The target was a protease inhibitor I42 family protein from Methanosarcina, possibly a single domain of it.

Target sequence: MLKRPFTIQFPESPGTGFSWDIATTNGLEVMSERYVPCEEDTVDGGYRVWEIQVISCGSQRITGTCRKGNQIVSCFEISIDA

Starting nanobody, numbered sequentially like the target: EVQLQASGGGFVQPGGSLRLSCAASGATEDLYGGGWFRQAPGKEREFVSAIIVADYTLHYYADSVKGRFTISRDNSKNTVYLQMNSLRAEDTATYYCAWDSEETILGPYDYWGQGTQVTVSS

This is the structural model for those sequences.
């Protein structure tokens, strides 16, 4: 039985060379990934948005990695008890 | 309409602990997401911690508070808590709670509470 999905979003500026990528444990499935720009034309920015489906019980984790080229410059970690 | 009551702030010495509470009342819909933000004088409001409670529980913390702060929720009372341990002078700020009807991390929050002051000073 599928659990409720959730959305995560993190700031990402186009043209800066920084980009987010995520990895999940096996109990999570990435259903979609998109970039949502800021609506104001004069504001440089937006969000990387992921929709996640919980598909297994137990402890799950999402790890985000922000890269510039091949260099990891930032990370995040989200914990889920499903 | 939804009203949020934040409490538990105070004056504490470095290394001390405080527990903030944020109770939601007047909700006519399920509120899945809760979070805490803070703002020090002359600084921008910054994210502290978020929780989603549905048929799973999701926790997220800003790097500056990870390992020291713990967010939790009492589903039966629509109350979100922030346990703050090992407090430092740089944690001094007005703390704001926020609630959301959707399962979104770092999304816009629908409802905001009044701030509660936390002051960490020797």
């Amino acid at each position: 039985m599928l659990k409720r999905p959730f959305t995560i979003q993190f700031p990402e500026s186009p043209g800066t060379g920084f980009s987010w990528d995520i990895a999940t444990t096996n109990g999570l499935e990435v259903m979609s990934e998109r970039y949502v720009p800021c609506e104001e034309d004069t504001v440089d920015g937006g969000y990387r948005v992921w929709e996640i489906q919980v598909i297994s019980c137990g402890s799950q984790r999402i790890t985000g990695t922000c890269r510039k080229g091949n260099q990891i410059v930032s990370c995040f970690e989200i914990s889920i008890d499903a | 309409e939804v009203q949020l009551q934040a409490s538990g702030g105070g004056f504490v010495q470095p290394g001390g602990s405080l527990r903030l509470s944020c109770a939601a009342s007047g909700a006519t819909e399920d509120l899945y997401g809760g979070g805490w933000f803070r703002q020090a004088p002359g600084k921008e409001r910054e994210f502290v911690s978020a929780i989603i409670v549905a048929d799973y529980t999701l926790h997220y913390y800003a790097d500056s508070v990870k390992g020291r702060f713990t967010i939790s929720r009492d589903n039966s009372k629509n109350t979100v808590y922030l346990q703050m341990n090992s407090l430092r002078a740089e944690d001094t700020a007005t703390y704001y709670c926020a609630w959301d009807s959707e399962e979104t991390i770092l999304g816009p929050y629908d409802y905001w509470g009044q701030g509660t002051q936390v002051t960490v000073s020797s």

Every structure and binding outcome here came from computation, not from experiment.

We begin in the binder's CDR1, where Tyr32Gln was expected to weaken binding greatly. The tyrosine had rested against the target's Arg4. With glutamine there, no reliable pose emerged, and that contact alone hardly explained so large a drop.

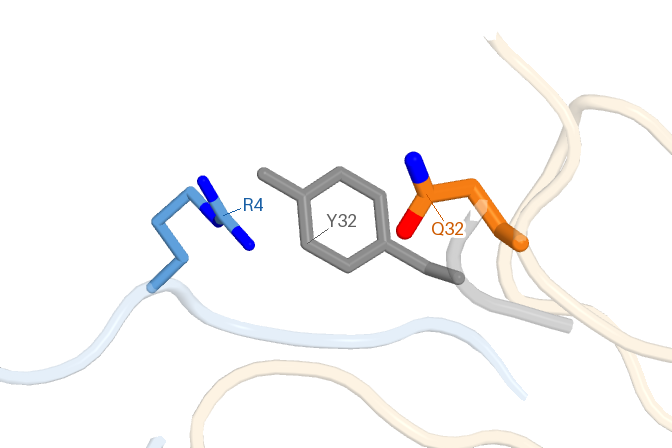
Tyr32Gln beside target Arg4, with the old side chain in gray, the new one in orange and target residues in blue. Here and below, any dashes link polar atoms that lie close in one sampled model; a bond that most other predictions lack is treated as absent in the text.

If tested, Asp55Trp with Tyr56Ile, both in CDR2, should come out far behind the parent, still the starting design. Asp55 had hydrogen-bonded to the target's Lys3 and Arg4, while Tyr56 lay against its Arg4, Phe6, Val54, Ile80 and Ala82. The complex could not be modelled with confidence, and either mutation might have been responsible.

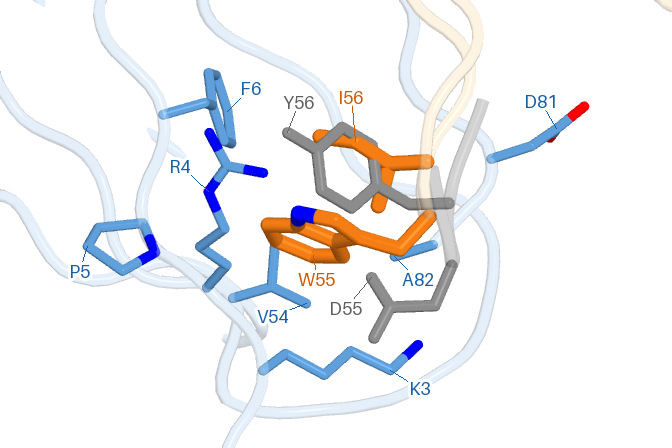
Asp55Trp and Tyr56Ile, with target residues including Lys3, Arg4, Phe6 and Val54.

For Glu103Leu, in CDR3, the predicted change in binding was an increase. The glutamate had formed a salt bridge with the target's Arg4. Leucine gave that up and packed against Arg4 instead, keeping the contact with target Phe6 and the backbone hydrogen bond to Thr7. Binder Tyr32 gained a hydrogen bond to Arg4, while Tyr56 reached target Lys3 and moved its hydrogen bond from the backbone of Pro5 to that of Arg4. An aromatic ring and an arginine's hydrocarbon stem plausibly suited a nonpolar neighbor. This design became the parent.

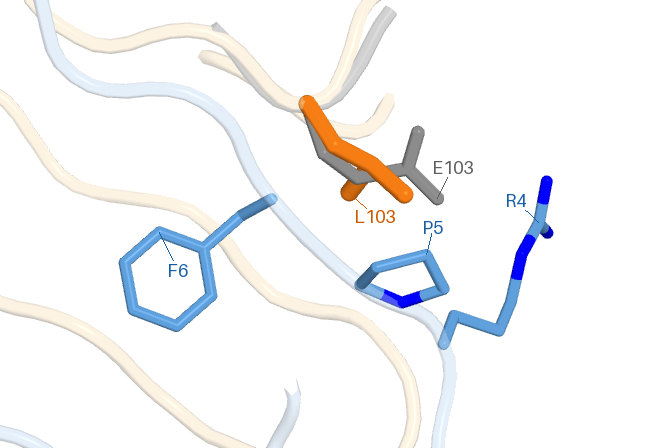
Glu103Leu beside target Arg4, Pro5 and Phe6.

With Val53Glu, in CDR2, the binder was predicted to hold the target less strongly. Neither side chain made lasting contact, yet binder Tyr60 lost its packing on target Phe76, and Leu106 its backbone hydrogen bond to target Gln9. The effect was presumably indirect, perhaps through the loop's shape.

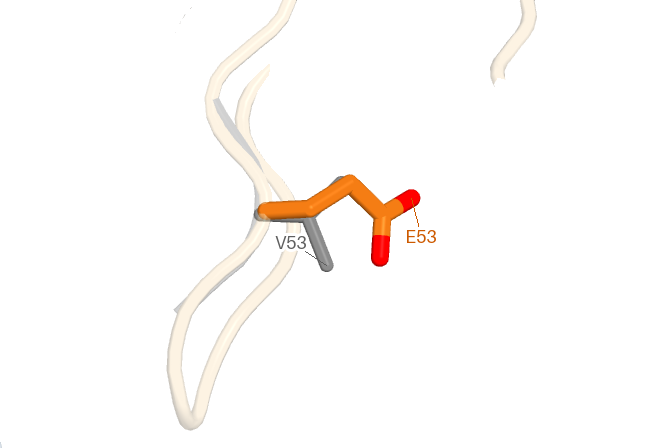
Val53Glu, with no target residue near enough to draw.

Thr57His in CDR2 with Leu106Arg in CDR3 was expected to weaken binding sharply. Histidine kept the backbone pairing with target Asp81. Arginine still touched target Phe10 but lost leucine's packing and hydrogen bond at Gln9, where binder Gly107 now bonded instead. A charge may have been unwelcome beside Phe10, though the mutations were not separated.

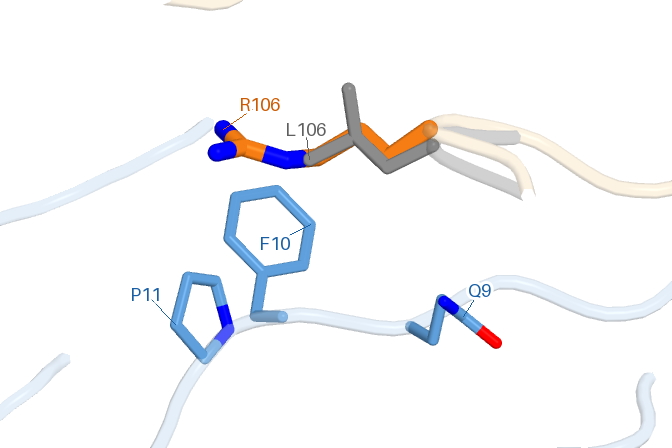
Leu106Arg beside target Gln9, Phe10 and Pro11.

In a test, Asp55Leu with Leu106Ile should fall well behind the parent. Leucine removed the carboxylate near target Lys3 and Arg4, and isoleucine moved a branch closer to the backbone that had bonded to target Gln9. With no trustworthy pose, both remained only possible causes.

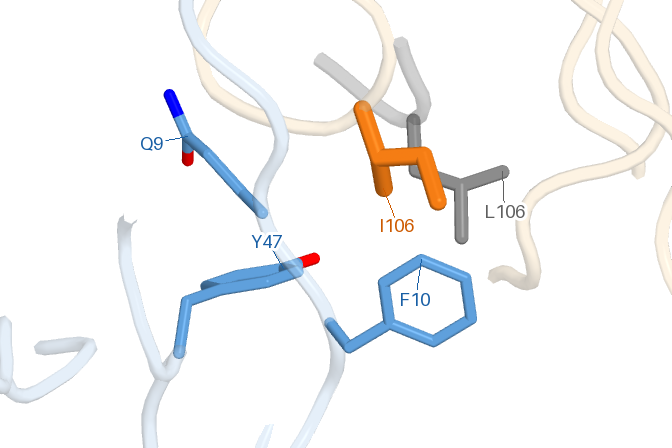
Leu106Ile with target Gln9, Phe10 and Tyr47.

The computed effect of Tyr56Thr with Leu106Arg was a large decrease in binding. Threonine was probably too short to span the tyrosine's patch, from target Lys3 to Ala82, and arginine again replaced the leucine beside target Phe10. No dependable pose was found.

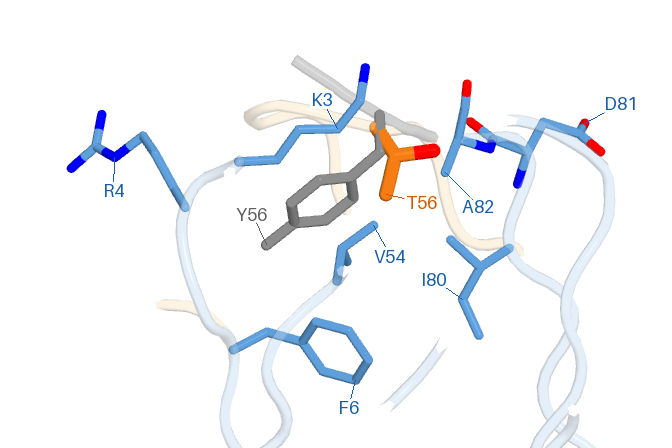
Tyr56Thr, laid onto the parent's pose, with target residues including Arg4, Phe6, Val54 and Ile80.

Carrying Tyr56Met and Thr57Ile, the binder was predicted to attach much less strongly. Isoleucine preserved the backbone pairing with target Asp81. Methionine reached target Lys3 and Ile80 but lost Arg4, Phe6, Val54 and Ala82, and binder Tyr60 left target Phe76. This suggested that a flexible, greasy chain could not replace a broad ring and its hydroxyl, although the isoleucine may also have contributed.

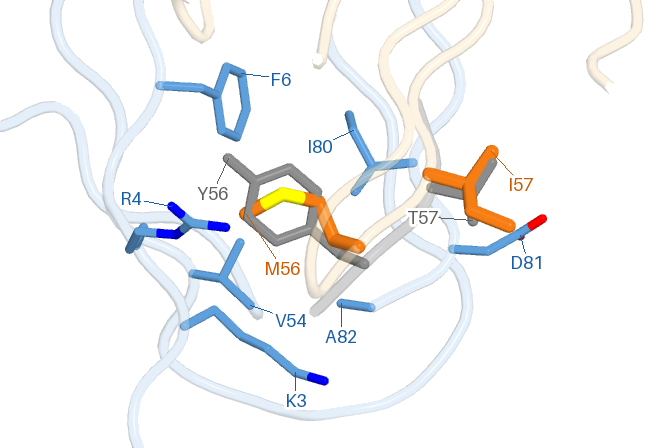
Tyr56Met and Thr57Ile, with target residues including Lys3, Phe6, Ile80 and Asp81.

Tyr32Met with Asp55Pro was expected to reduce binding severely. Both original side chains had hydrogen-bonded to target Arg4, a role their replacements were poorly equipped for, and proline also constrains the backbone. The model could not place this binder with confidence.

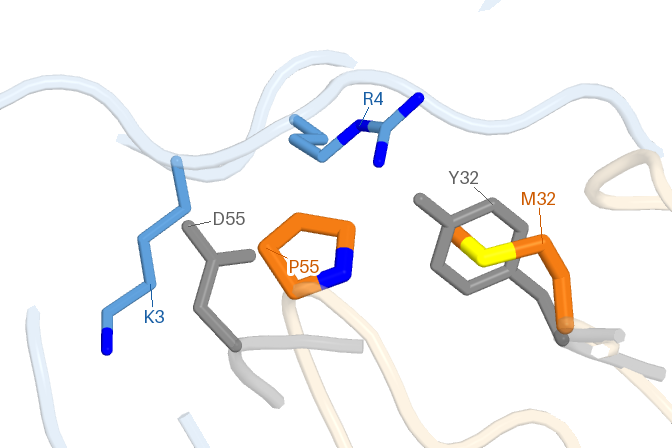
Tyr32Met and Asp55Pro, laid onto the parent's pose, beside target Lys3 and Arg4.

Put to a test, Tyr32His with Asp55Asn should trail the parent. Histidine kept the hydrogen bond to target Arg4 but not the packing. Asparagine held on to target Lys3, while its hydrogen bond moved from the backbone of Arg4 to that of Leu2. Losing a negative charge beside basic residues might have mattered, but so might the changed ring.

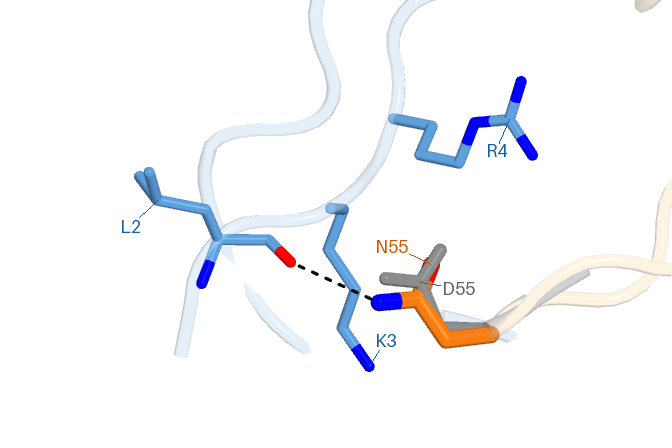
Asp55Asn beside target Leu2, Lys3 and Arg4.

For Asp55Ser with Tyr56Gln, the forecast was a steep decrease in binding. Both replacements could form hydrogen bonds, but the charge near target Lys3 and the ring against target Phe6 were gone. No convincing pose remained to show which mattered more.

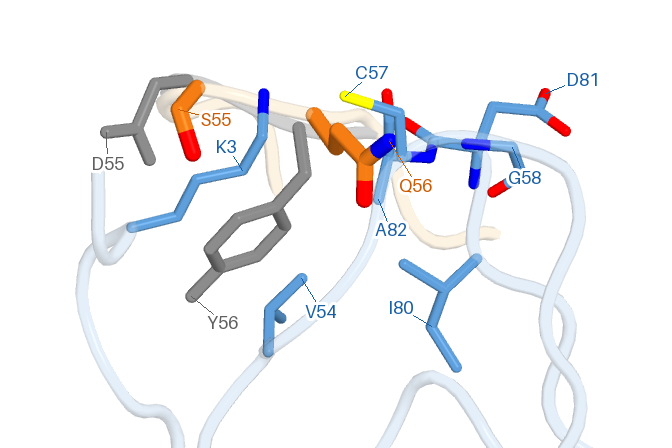
Asp55Ser and Tyr56Gln, laid onto the parent's pose, with target residues including Lys3, Val54 and Ile80.

With Ile105Tyr, in CDR3, the binder was predicted to bind far less strongly. Isoleucine had packed against target Ile8 while its backbone paired with Thr7 and Gln9, like a strand joining a sheet. Tyrosine gave no reliable pose, perhaps because its ring fitted poorly where the backbones met.

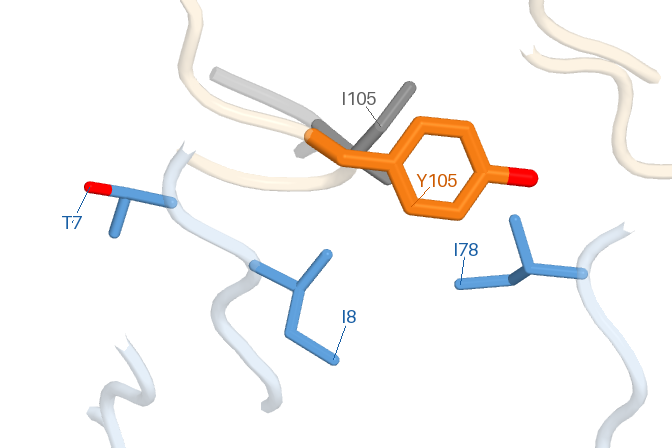
Ile105Tyr with target Thr7, Ile8 and Ile78.

Leu103Gln was expected to weaken binding. Glutamine kept the contact with target Phe6 and the backbone bond to Thr7, but no longer packed against Arg4. Like the original glutamate, it ranked below leucine, supporting a preference for nonpolar character here.

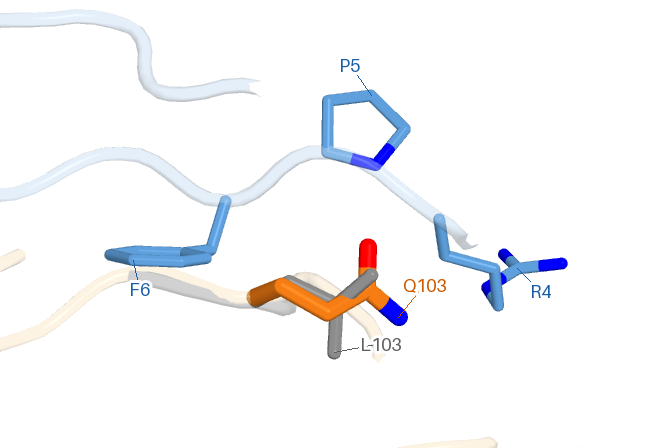
Leu103Gln beside target Arg4, Pro5 and Phe6.

If tested, Asp30Arg, in CDR1, should come out about level with the parent. Neither residue stayed in contact with the target, which probably explained why reversing the charge mattered so little. The parent was kept.

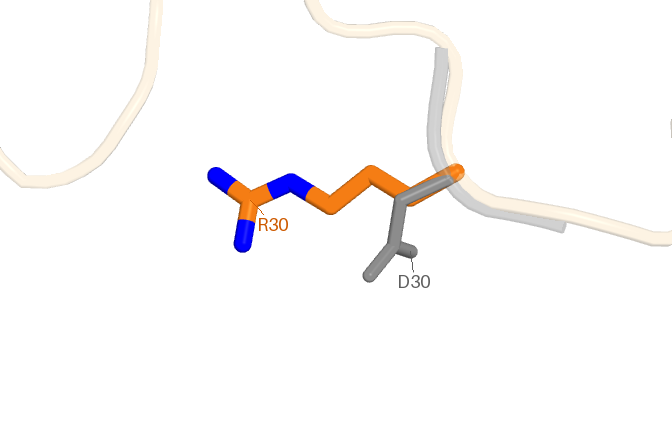
Asp30Arg, with no target residue within drawing range.

The predicted change for Tyr32Asp with Leu58Val was an increase in binding. Aspartate replaced the tyrosine's contacts with a salt bridge to target Arg4. In CDR2, the shorter valine kept target Phe6 and Ile80 but let go of Ile78. Binder Ile52 now reached Phe6, while Tyr56 lost Ile80. Either charge pairing or repacking could have produced the gain, and both mutations passed into the new parent.

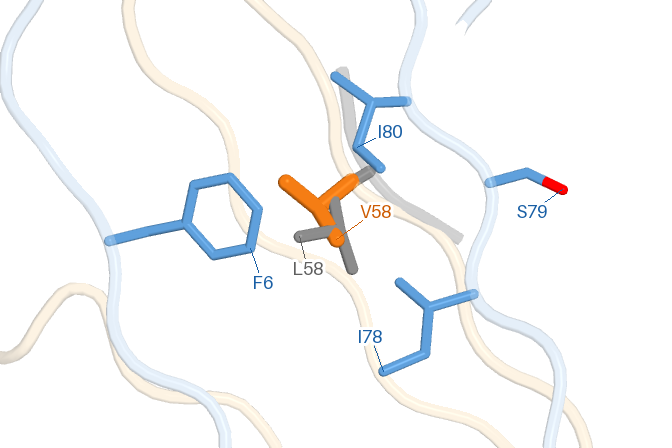
Leu58Val with target Phe6, Ile78, Ser79 and Ile80.

Given Asp32Gly and, in CDR2, Ile52Leu, the binder was predicted to bind more strongly. Glycine surrendered the salt bridge and made no lasting target contact, while leucine packed against target Phe6 as isoleucine had. The contacts did not explain the gain, but they showed that position 32 need not touch Arg4. This design became the parent.

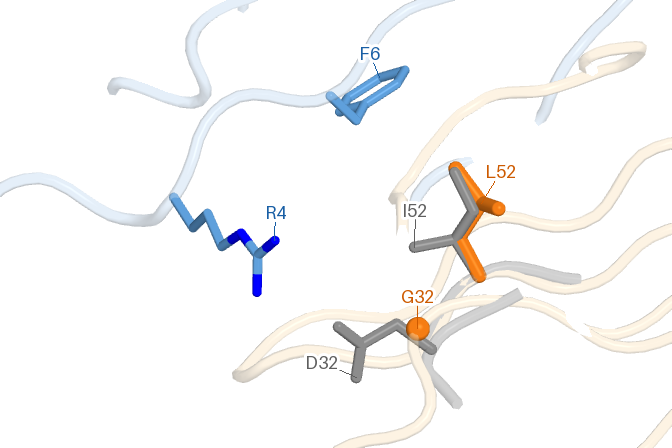
Asp32Gly and Ile52Leu, with target Arg4 and Phe6.

Tyr56Pro with Leu103Phe was expected to weaken binding considerably. Phenylalanine retained leucine's contacts, but proline lost all of tyrosine's, and the binder shifted. Its Ile105 and Leu106 found new packing on target Phe6 and Ile78, respectively, while Tyr60 left target Phe10 and Ile78, and Thr104 left Thr7. Losing the tyrosine seemed the likelier cause, though it was not isolated.

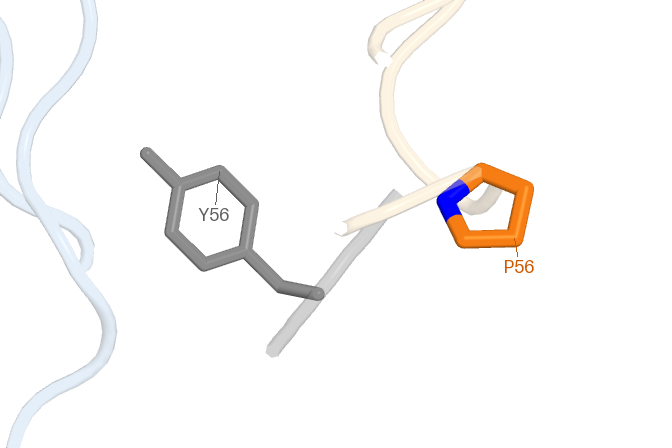
Tyr56Pro, with the old binder laid onto the new pose and no target residue close enough to draw.

If tested, Asp55His with Ile105Ser should land far behind the parent. Histidine replaced the acid beside target Lys3, and serine removed most of the nonpolar bulk against target Ile8. Either could have mattered, and the pose was too uncertain to tell.

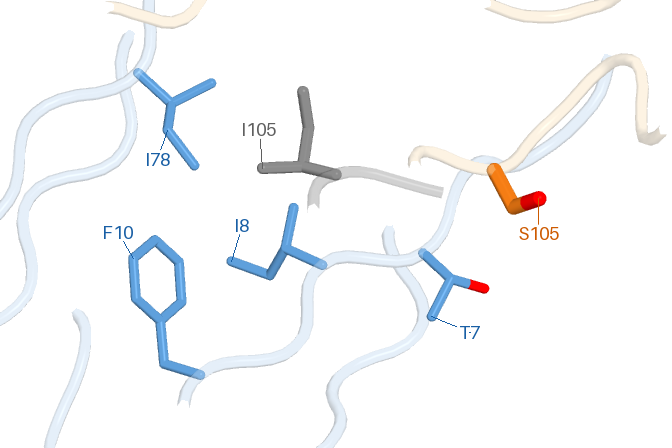
Ile105Ser, laid onto the parent's pose, with target Thr7, Ile8, Phe10 and Ile78.

The best design overall carried Tyr32Gly, Ile52Leu, Leu58Val and Glu103Leu. Its interface was modelled with confidence, and its predicted binding was far better than that of the starting nanobody.

Its sequence: EVQLQASGGGFVQPGGSLRLSCAASGATEDLGGGGWFRQAPGKEREFVSAILVADYTVHYYADSVKGRFTISRDNSKNTVYLQMNSLRAEDTATYYCAWDSELTILGPYDYWGQGTQVTVSS

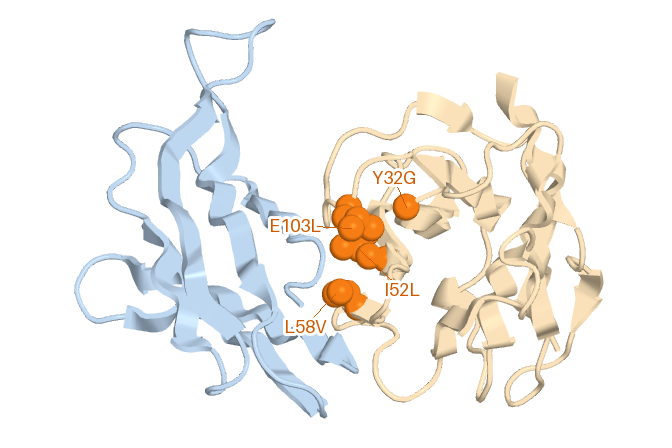
The whole final complex, with the target in pale blue, the binder in pale orange and side chains that differ from the start as orange spheres.

So what did this target want? The predictions favored backbone pairing along its strands: binder Thr57 and His59 with target Asp81 and Ser79, and binder Leu103 and Ile105 with target Thr7 and Gln9. Around target Phe6, they favored nonpolar side chains at binder positions 52, 58 and 103, together with the broad ring of Tyr56. Binder Ile105 covered target Ile8, and Leu106 and framework Tyr60 covered Phe10. Binder Asp55 sat against target Lys3, and Lys66, never varied, formed a salt bridge with Glu77.

The predictions argued against polar residues at binder position 103, tyrosine at 105, glutamate at 53 and glutamine at 32, although position 32 could do without a side chain. Every design that replaced Asp55, Tyr56 or Leu106 also fared worse, always with a second mutation present, so the cautious choice was to keep them. Above all, the predictions favored preserving the paired backbones and the nonpolar packing around them, while a salt bridge to target Arg4 was dispensable.